# A nanobody against an AMMECR1 domain protein

The target was an AMMECR1 domain-containing protein from an Atribacteria bacterium, and the sequence used may be just one domain of it. Its site spanned several strands and the adjoining loops.

Target sequence: MKAKEESAYVRLARETVENYIKHGKIITPPLGLPEEMTNQKAGAFVSIKKFGNLRGCIGTFMPTQENIAQEIIKNAISAAVDDPRFSPVTVSELGDLIIFSSLF

Starting nanobody: QVQLQESGGGLVQAGGSLRLSCAASGRTSSIDYMAWFRQTPGKEREFVAAIRLGTGSTLYADSVKGRLTISRGNAKNTVSLQMNVLKPDDTAVYYCAALEANGDRLSHYWGQGTQVTVSS

Predicted structure:
Amino acid sequence: MKAKEESAYVRLARETVENYIKHGKIITPPLGLPEEMTNQKAGAFVSIKKFGNLRGCIGTFMPTQENIAQEIIKNAISAAVDDPRFSPVTVSELGDLIIFSSLF
Amino acid sequence: QVQLQESGGGLVQAGGSLRLSCAASGRTSSIDYMAWFRQTPGKEREFVAAIRLGTGSTLYADSVKGRLTISRGNAKNTVSLQMNVLKPDDTAVYYCAALEANGDRLSHYWGQGTQVTVSS
């Protein structure tokens, strides 16, 4: 059994959800992200699962933000609190979430 | 794996209508969205419309609102794009896409495309 490394996309999505749910804070892209994430545009999806079940999944099919990092930040928040199939994620749920993100 | 097959493309006069269809086959149970993109030579693929299969919720590019309508088809995992009041600028290869959210993965699938040509 080997732990998987989180990609920079997944780490950003998780950090975004945690800060937003815990503190109501929309983070800005942290320093040290791969250059592509701040210099390129793309659509992006964020998927949230809880105990093996879908908990939220929102994204964009084309770029809507200045760069990939901003796209992921926006869509991570939406996956957590604006997916109409589900209620907003709560603080008590955060430790149970599996978050994935990919470009479209 | 998921395979997508577009159909319904062709030549049409400006002002006319055309209906595209896309059917997904294979391991389709986790498909969350289906979408249409289009591409003209020398340009990047442009998003046209998307629909979430589970809810029927739709999203459109601003350039096509009011003229193009995406809907779920009669068959499972099939979508249609009704294209009305067609303009020469709508000429493109139209691609179907599907997003599968399964486990800890998001996967994208693309069809081979269908040509739409709008003559003036």

Numbering runs sequentially along each chain and follows no antibody scheme. All structures and effects here came from computer prediction, and real binding may differ. Each step made one or two swaps in the parent, the best nanobody so far, and only a variant predicted to improve binding replaced it.

## CDR3 and its neighbouring loops

Step 1 made L106V in CDR3. The starting nanobody had no reliable pose, so Leu106 had no known partners. The shorter side chain was predicted to impair binding. The variant could not be placed reliably either, leaving no contacts to explain the result.

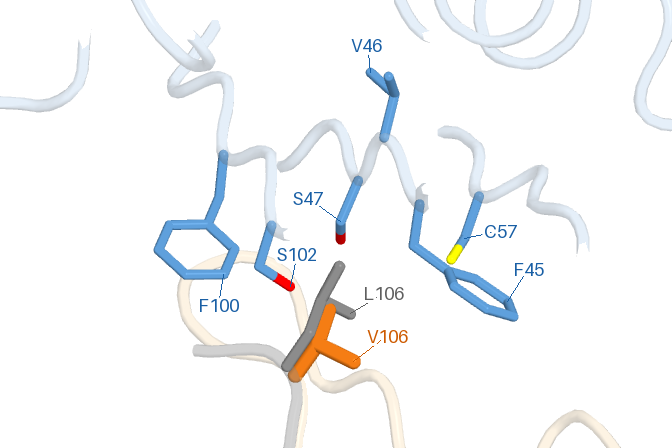
L106V with target Phe45, Ser47, Phe100 and Ser102, the old side chain in gray, the new in orange and the target's residues in blue. Here and below, any dashes link polar atoms that lie close in one sampled model; the description keeps to bonds found in a majority of the models.

Step 2 tried D32N/A50L, removing a charge in CDR1 and adding bulk in CDR2, where neither old residue had dependable contacts. The pair was predicted to impair binding. The pose stayed uncertain, and neither swap could be singled out.

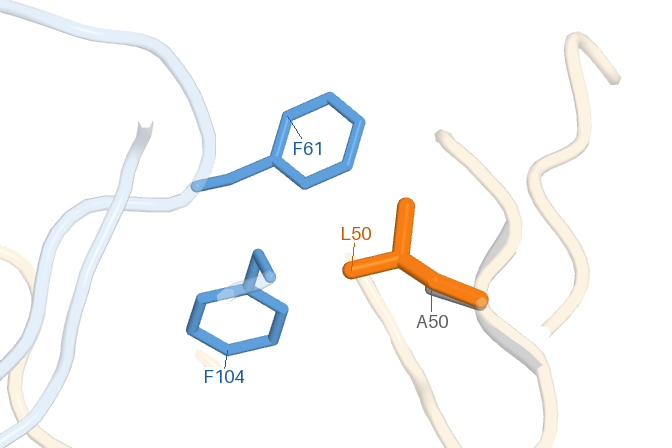
A50L with target Phe61 and Phe104, the old binder overlaid on the new pose.

Step 3 made G103D/H108N at two CDR3 positions whose partners were likewise unknown. These swaps were predicted to improve binding, and both were kept. A credible pose emerged: binder Asn108 hydrogen-bonded to the backbone of target Leu103 and lay against target Phe104, while binder Asp103 grazed target Lys49, Ile98 and Phe100. An amide suits exposed backbone and an acid suits a nearby lysine, so either could have helped.

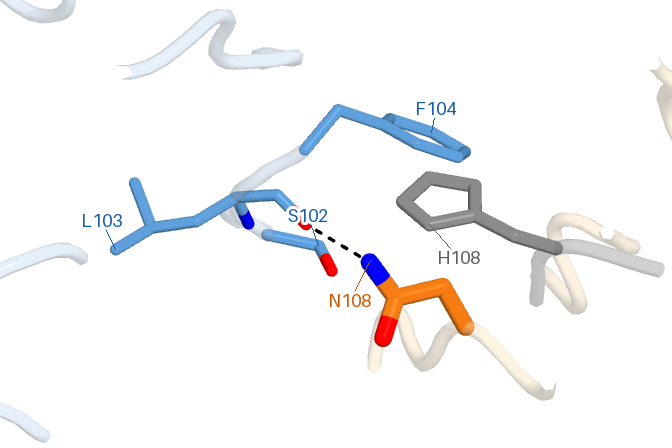
H108N with target Ser102, Leu103 and Phe104.

Step 4 was L99F, at a CDR3 leucine resting against target Phe45 and Phe104. The ring was predicted to impair binding severely. The pose became unreliable, probably because a larger, stiffer side chain did not fit between the target's rings.

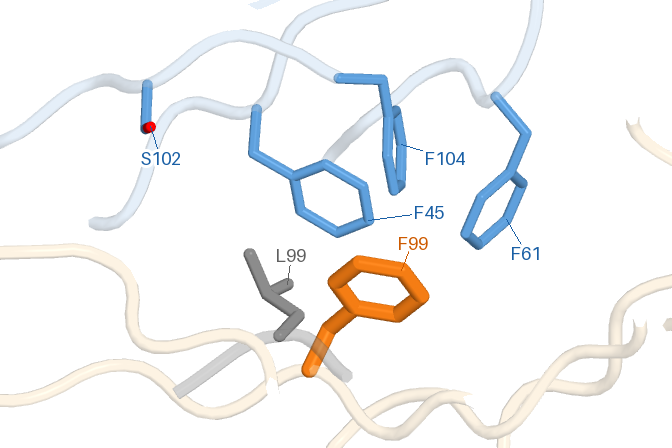
L99F with target Phe45, Phe61, Ser102 and Phe104.

## CDR3 around target Lys49

Step 5 combined N102S/R105G. Binder Asn102 had brushed target Lys49 and Phe100, and binder Arg105 only the latter. Predicted binding was essentially unchanged, and the parent stayed. The new serine made a backbone hydrogen bond to target Lys49, and the glycine still skimmed target Phe100. The arginine side chain may have contributed little, although opposing effects could have cancelled.

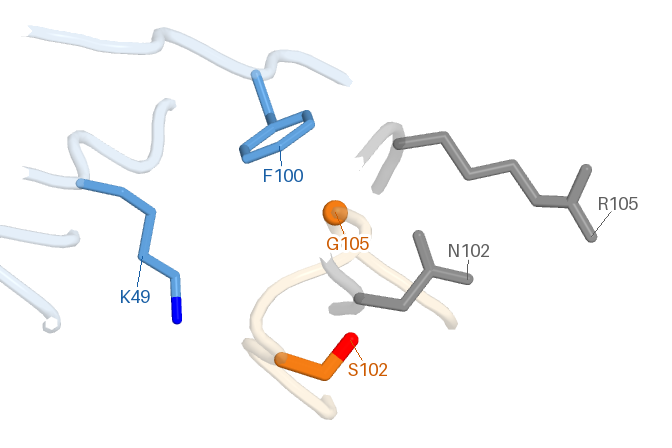
N102S/R105G with target Lys49 and Phe100.

Step 6 was A101V, at an alanine that only just reached target Lys49. Valine was predicted to improve binding and was carried forward. It made light contact with target Ser47, Lys49, Leu54 and Cys57, and binder Ala35 now sat against target Phe61. The two extra methyl groups probably filled some spare room and helped seat the nanobody.

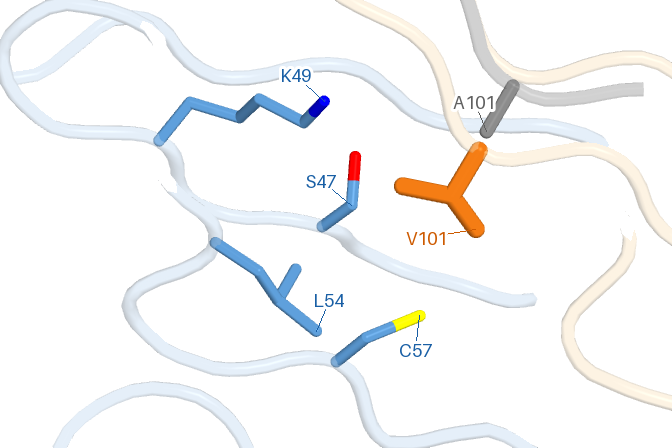
A101V with target Ser47, Lys49, Leu54 and Cys57.

## The aromatic patch and its border

Step 7 made A97L/L99I. Binder Ala97 had grazed target Phe104, and binder Leu99 lay against target Phe45 and Phe104. The prediction was that the pair would impair binding greatly. No dependable pose remained. Extra bulk at 97 or branching close to the backbone at 99 could each have spoiled the fit.

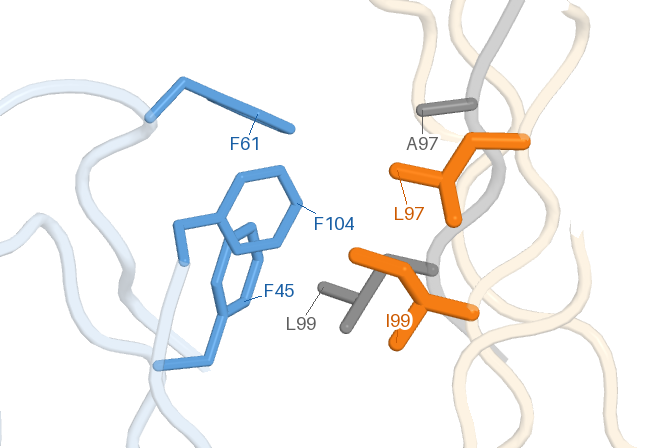
A97L/L99I with target Phe45, Phe61 and Phe104.

Step 8 tried Y33N/V101M. Tyr33 in CDR1 had leaned on target Phe45 and Phe61, while binder Val101 lightly touched target Ser47, Lys49, Leu54 and Cys57. Together they were predicted to impair binding sharply, and the pose turned uncertain. Asparagine gave up a ring beside two target rings, and methionine may have been too long for the valine's place.

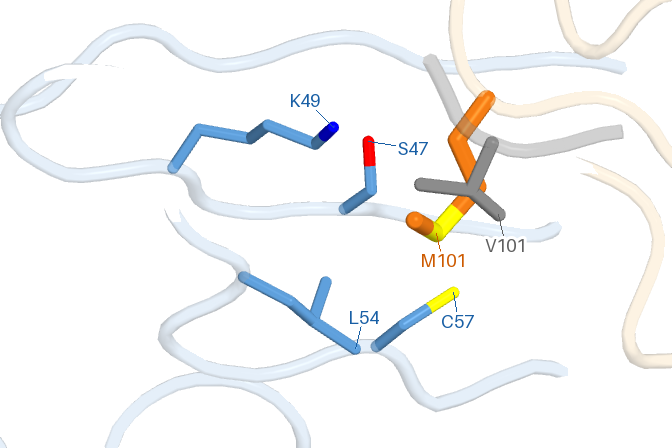
V101M with target Ser47, Lys49, Leu54 and Cys57, the variant overlaid on the parent's pose.

Step 9 made N102S alone. In the current parent, the backbone of binder Asn102 hydrogen-bonded to target Lys49. This swap was predicted to improve binding and joined the parent. Serine kept the bond, and binder Val101 settled against target Cys57, although binder Asp103 lost a salt bridge to target Lys49. The smaller side chain perhaps let the loop sit better. Unlike in step 5, binder Val101 and Arg105 were both present, so context may have mattered.

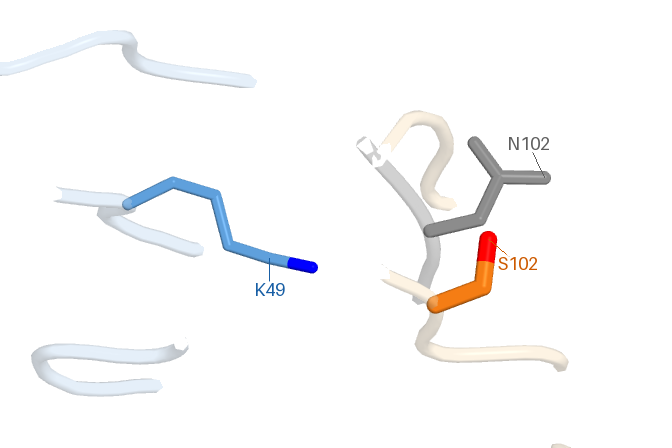
N102S with target Lys49.

## CDR1, CDR2 and the target's Arg85 loop

Step 10 paired Y33H/T55D. Binder Tyr33 lay on target Phe45 and Phe61, and Thr55 in CDR2 had no consistent partner. The combination was predicted to improve binding, and both swaps stayed. Histidine held the same two rings, and the new aspartate rested against target Arg85. Binder Asp32 gained a salt bridge to that arginine and contact with target Cys57, and binder Arg52 reached target Pro84. Binder Leu106 lost contact with target Val46, and binder Asn108 lost a hydrogen bond to target Ser102. A smaller ring, an acid near the arginine, or both may have drawn CDR1 and CDR2 closer in.

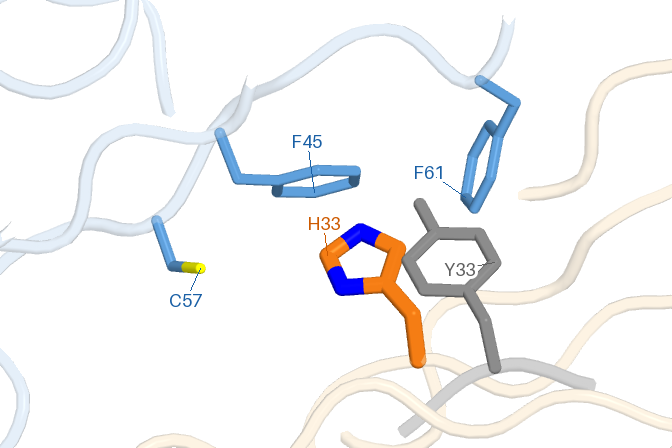
Y33H with target Phe45, Cys57 and Phe61.

## Contacts around target Phe45 and Phe104

Step 11 repeated L99F in the newer parent, where the leucine still contacted target Phe45 and Phe104. Again it was predicted to impair binding severely, with no trustworthy pose. The same result in two backgrounds suggested a local limit on size or shape.

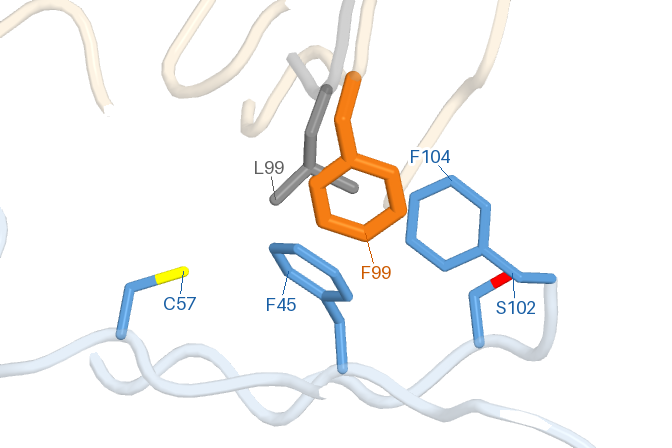
L99F with target Phe45, Cys57, Ser102 and Phe104.

Step 12 was R105G/N108H. Binder Arg105 skimmed target Phe100, while binder Asn108 bonded to the backbone of target Leu103 and lay against target Phe104. The pair was predicted to leave binding about the same and was not kept. Glycine and histidine retained the phenylalanine contacts, and binder Leu106 regained target Val46. The bond to target Leu103 disappeared, as did that from binder Ser102 to target Lys49, so neither seemed essential.

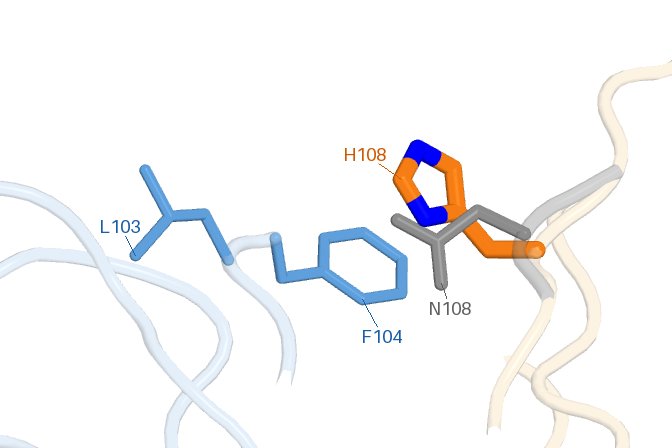
N108H with target Leu103 and Phe104.

Step 13 made H33Y/E100L. Binder His33 sat on target Phe45 and Phe61, and binder Glu100 had no stable contact. These swaps were predicted to impair binding heavily. Tyrosine touched the same rings, and leucine found no partner. Binder Arg52 left target Pro84 and Arg85 for a hydrogen bond to the backbone of target Cys57, binder Asp32 lost that cysteine, and binder Leu106 regained target Val46. This partly undid step 10, hinting that the larger ring shifted the loops, though the leucine could also have been responsible.

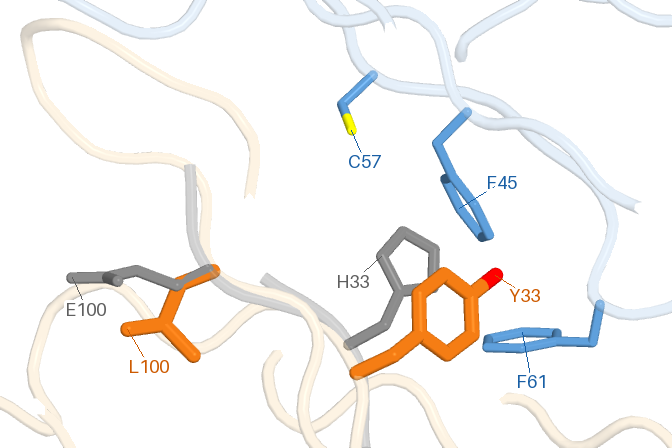
H33Y/E100L with target Phe45, Cys57 and Phe61.

## Target Cys57 and the charged flanks

Step 14 tried V101D/S102M. Binder Val101 nestled against target Ser47 and Cys57, and binder Ser102 bonded through its backbone to target Lys49. The pair was predicted to impair binding badly. Methionine kept the backbone bond, and aspartate gained a hydrogen bond to target Ser47 and a salt bridge to target Lys49. However, binder Asp32 lost target Cys57 and Arg85, and binder Arg52 lost target Pro84. The new polar bonds probably could not repay the lost packing and the cost of stripping water from a charge.

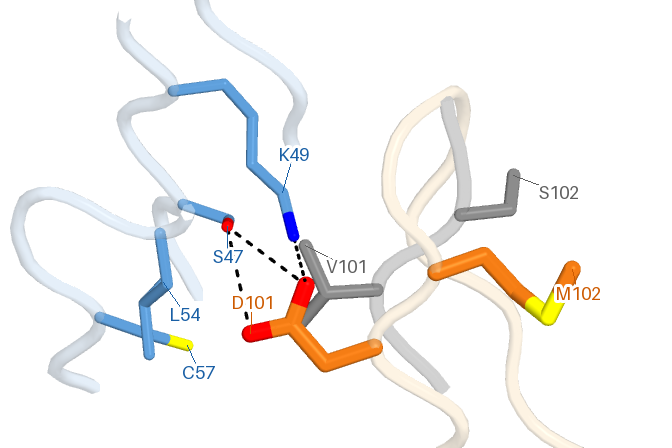
V101D/S102M with target Ser47, Lys49, Leu54 and Cys57.

Step 15 was H33F/R52V. Binder His33 touched target Phe45 and Phe61, and binder Arg52 lay along target Pro84 and Arg85 despite the neighbouring like charge. The change was predicted to impair binding greatly. The new ring reached only target Phe45, and valine had no lasting contact. Binder Leu59 picked up target Phe61, but binder Asp32 lost target Cys57 and Arg85, and binder Asp55 also left that arginine. Any relief from repulsion was apparently outweighed by losing hold of this loop.

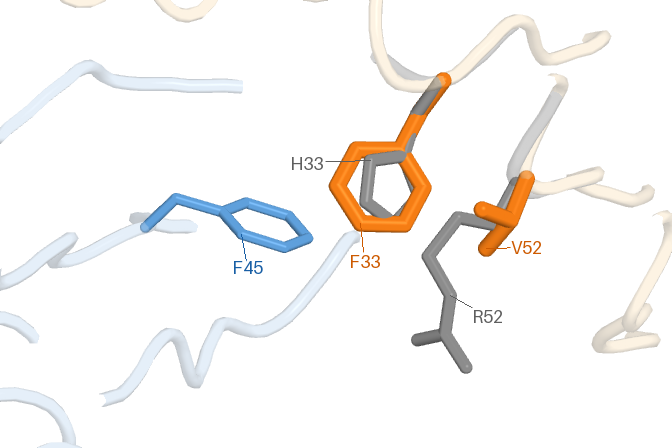
H33F/R52V with target Phe45, the old binder overlaid on the new pose.

## The strand face and its edges

Step 16 made R105Y/L106Y. Binder Arg105 only brushed target Phe100, whereas binder Leu106 lay across target Phe45, Ser47, Phe100, Ser101 and Ser102. The two tyrosines were predicted to impair binding drastically, and the pose lost its reliability. Crowding at the closely surrounded position 106 seemed the likelier cause.

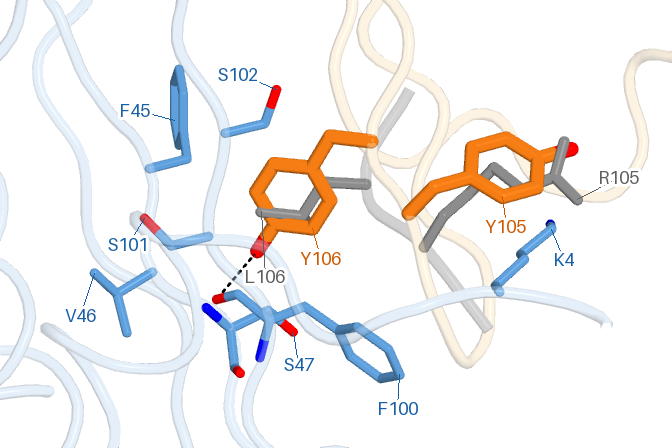
R105Y/L106Y with target Phe45, Ser47, Phe100, Ser101 and Ser102.

Step 17 combined A50V/N108D. Binder Ala50 sat against target Phe61, and binder Asn108 met target Phe104 and the backbone of target Leu103. Here the swaps were predicted to impair binding severely, leaving no credible pose. Valine may have crowded target Phe61, as leucine might have in step 2. Aspartate also put a charge beside a hydrophobic ring, where neutral asparagine and histidine had both fitted.

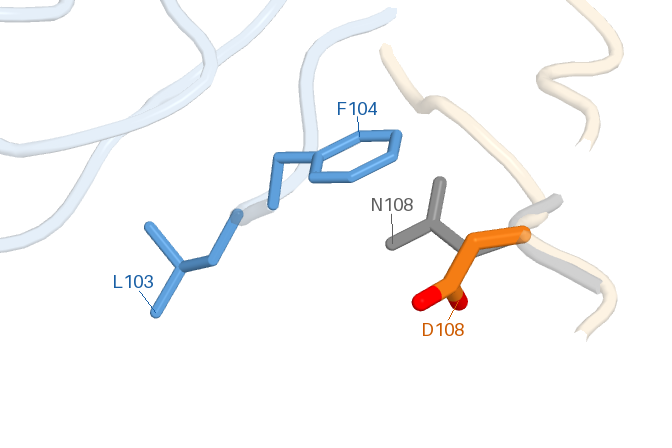
N108D with target Leu103 and Phe104, the variant overlaid on the parent's pose.

Step 18 was D32S/D103G. Binder Asp32 touched target Cys57 and formed a salt bridge with target Arg85, while binder Asp103 again had its bridge to target Lys49. Removing both acids was predicted to impair binding greatly. The nanobody could no longer be placed with confidence, suggesting that at least one charge pair helped orient it.

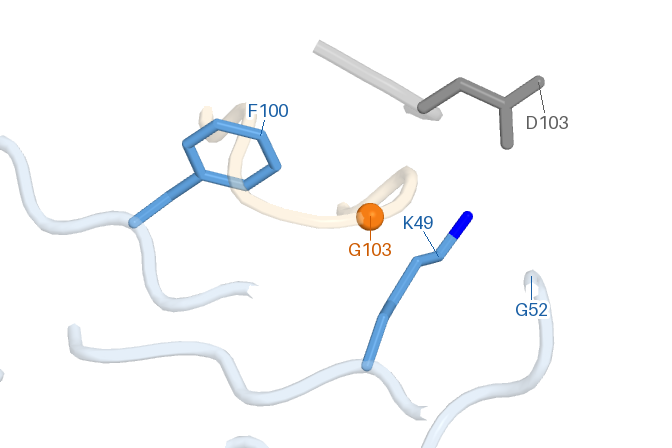
D103G with target Lys49, Gly52 and Phe100, the variant overlaid on the parent's pose.

## What the target favored

The best design came from step 10 and carried Y33H/T55D/A101V/N102S/G103D/H108N. It had a confidently modelled interface and was predicted to bind far better than the starting nanobody.

Final nanobody: QVQLQESGGGLVQAGGSLRLSCAASGRTSSIDHMAWFRQTPGKEREFVAAIRLGDGSTLYADSVKGRLTISRGNAKNTVSLQMNVLKPDDTAVYYCAALEVSDDRLSNYWGQGTQVTVSS

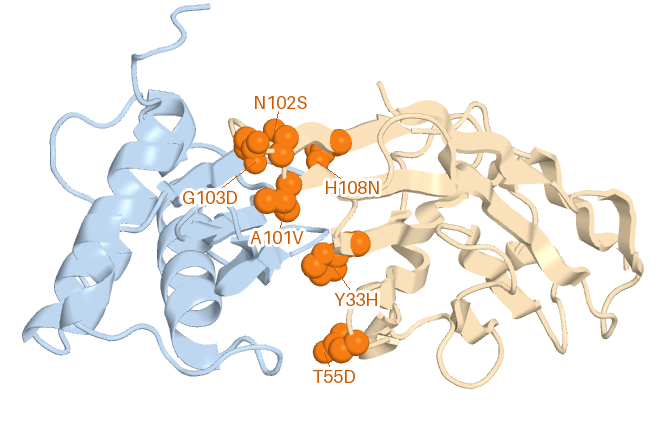
The final complex, with the target in pale blue, the binder in pale orange and side chains that differ from the start as orange spheres.

The predictions favored close-fitting cover for target Phe45, Phe61 and Phe104. Binder His33, Ala35, Ala50 and Leu99 supplied it, along with framework Phe37, Phe47 and Trp110, which were never varied. Leucine was preferred at binder positions 99 and 106, the latter lying across the strand face. A compact hydrophobic valine suited 101, against target Ser47 and Cys57, and a small serine suited 102.

Around this core, the predictions favored acids facing the target's bases: binder Asp32 and Asp55 at target Arg85, and binder Asp103 at target Lys49. They also favored keeping binder Arg52 along target Pro84 and Arg85, and a neutral polar residue at binder 108. Binder position 105 appeared to need no side chain.

The clearest thing to avoid was phenylalanine at binder position 99. Valine at 106 also lowered predicted binding. On the weaker evidence of paired swaps, the predictions disfavored extra bulk at 50, 97 or 106, a long or charged residue at 101, an acid at 108, replacing His33, and removing the acids at 32 and 103.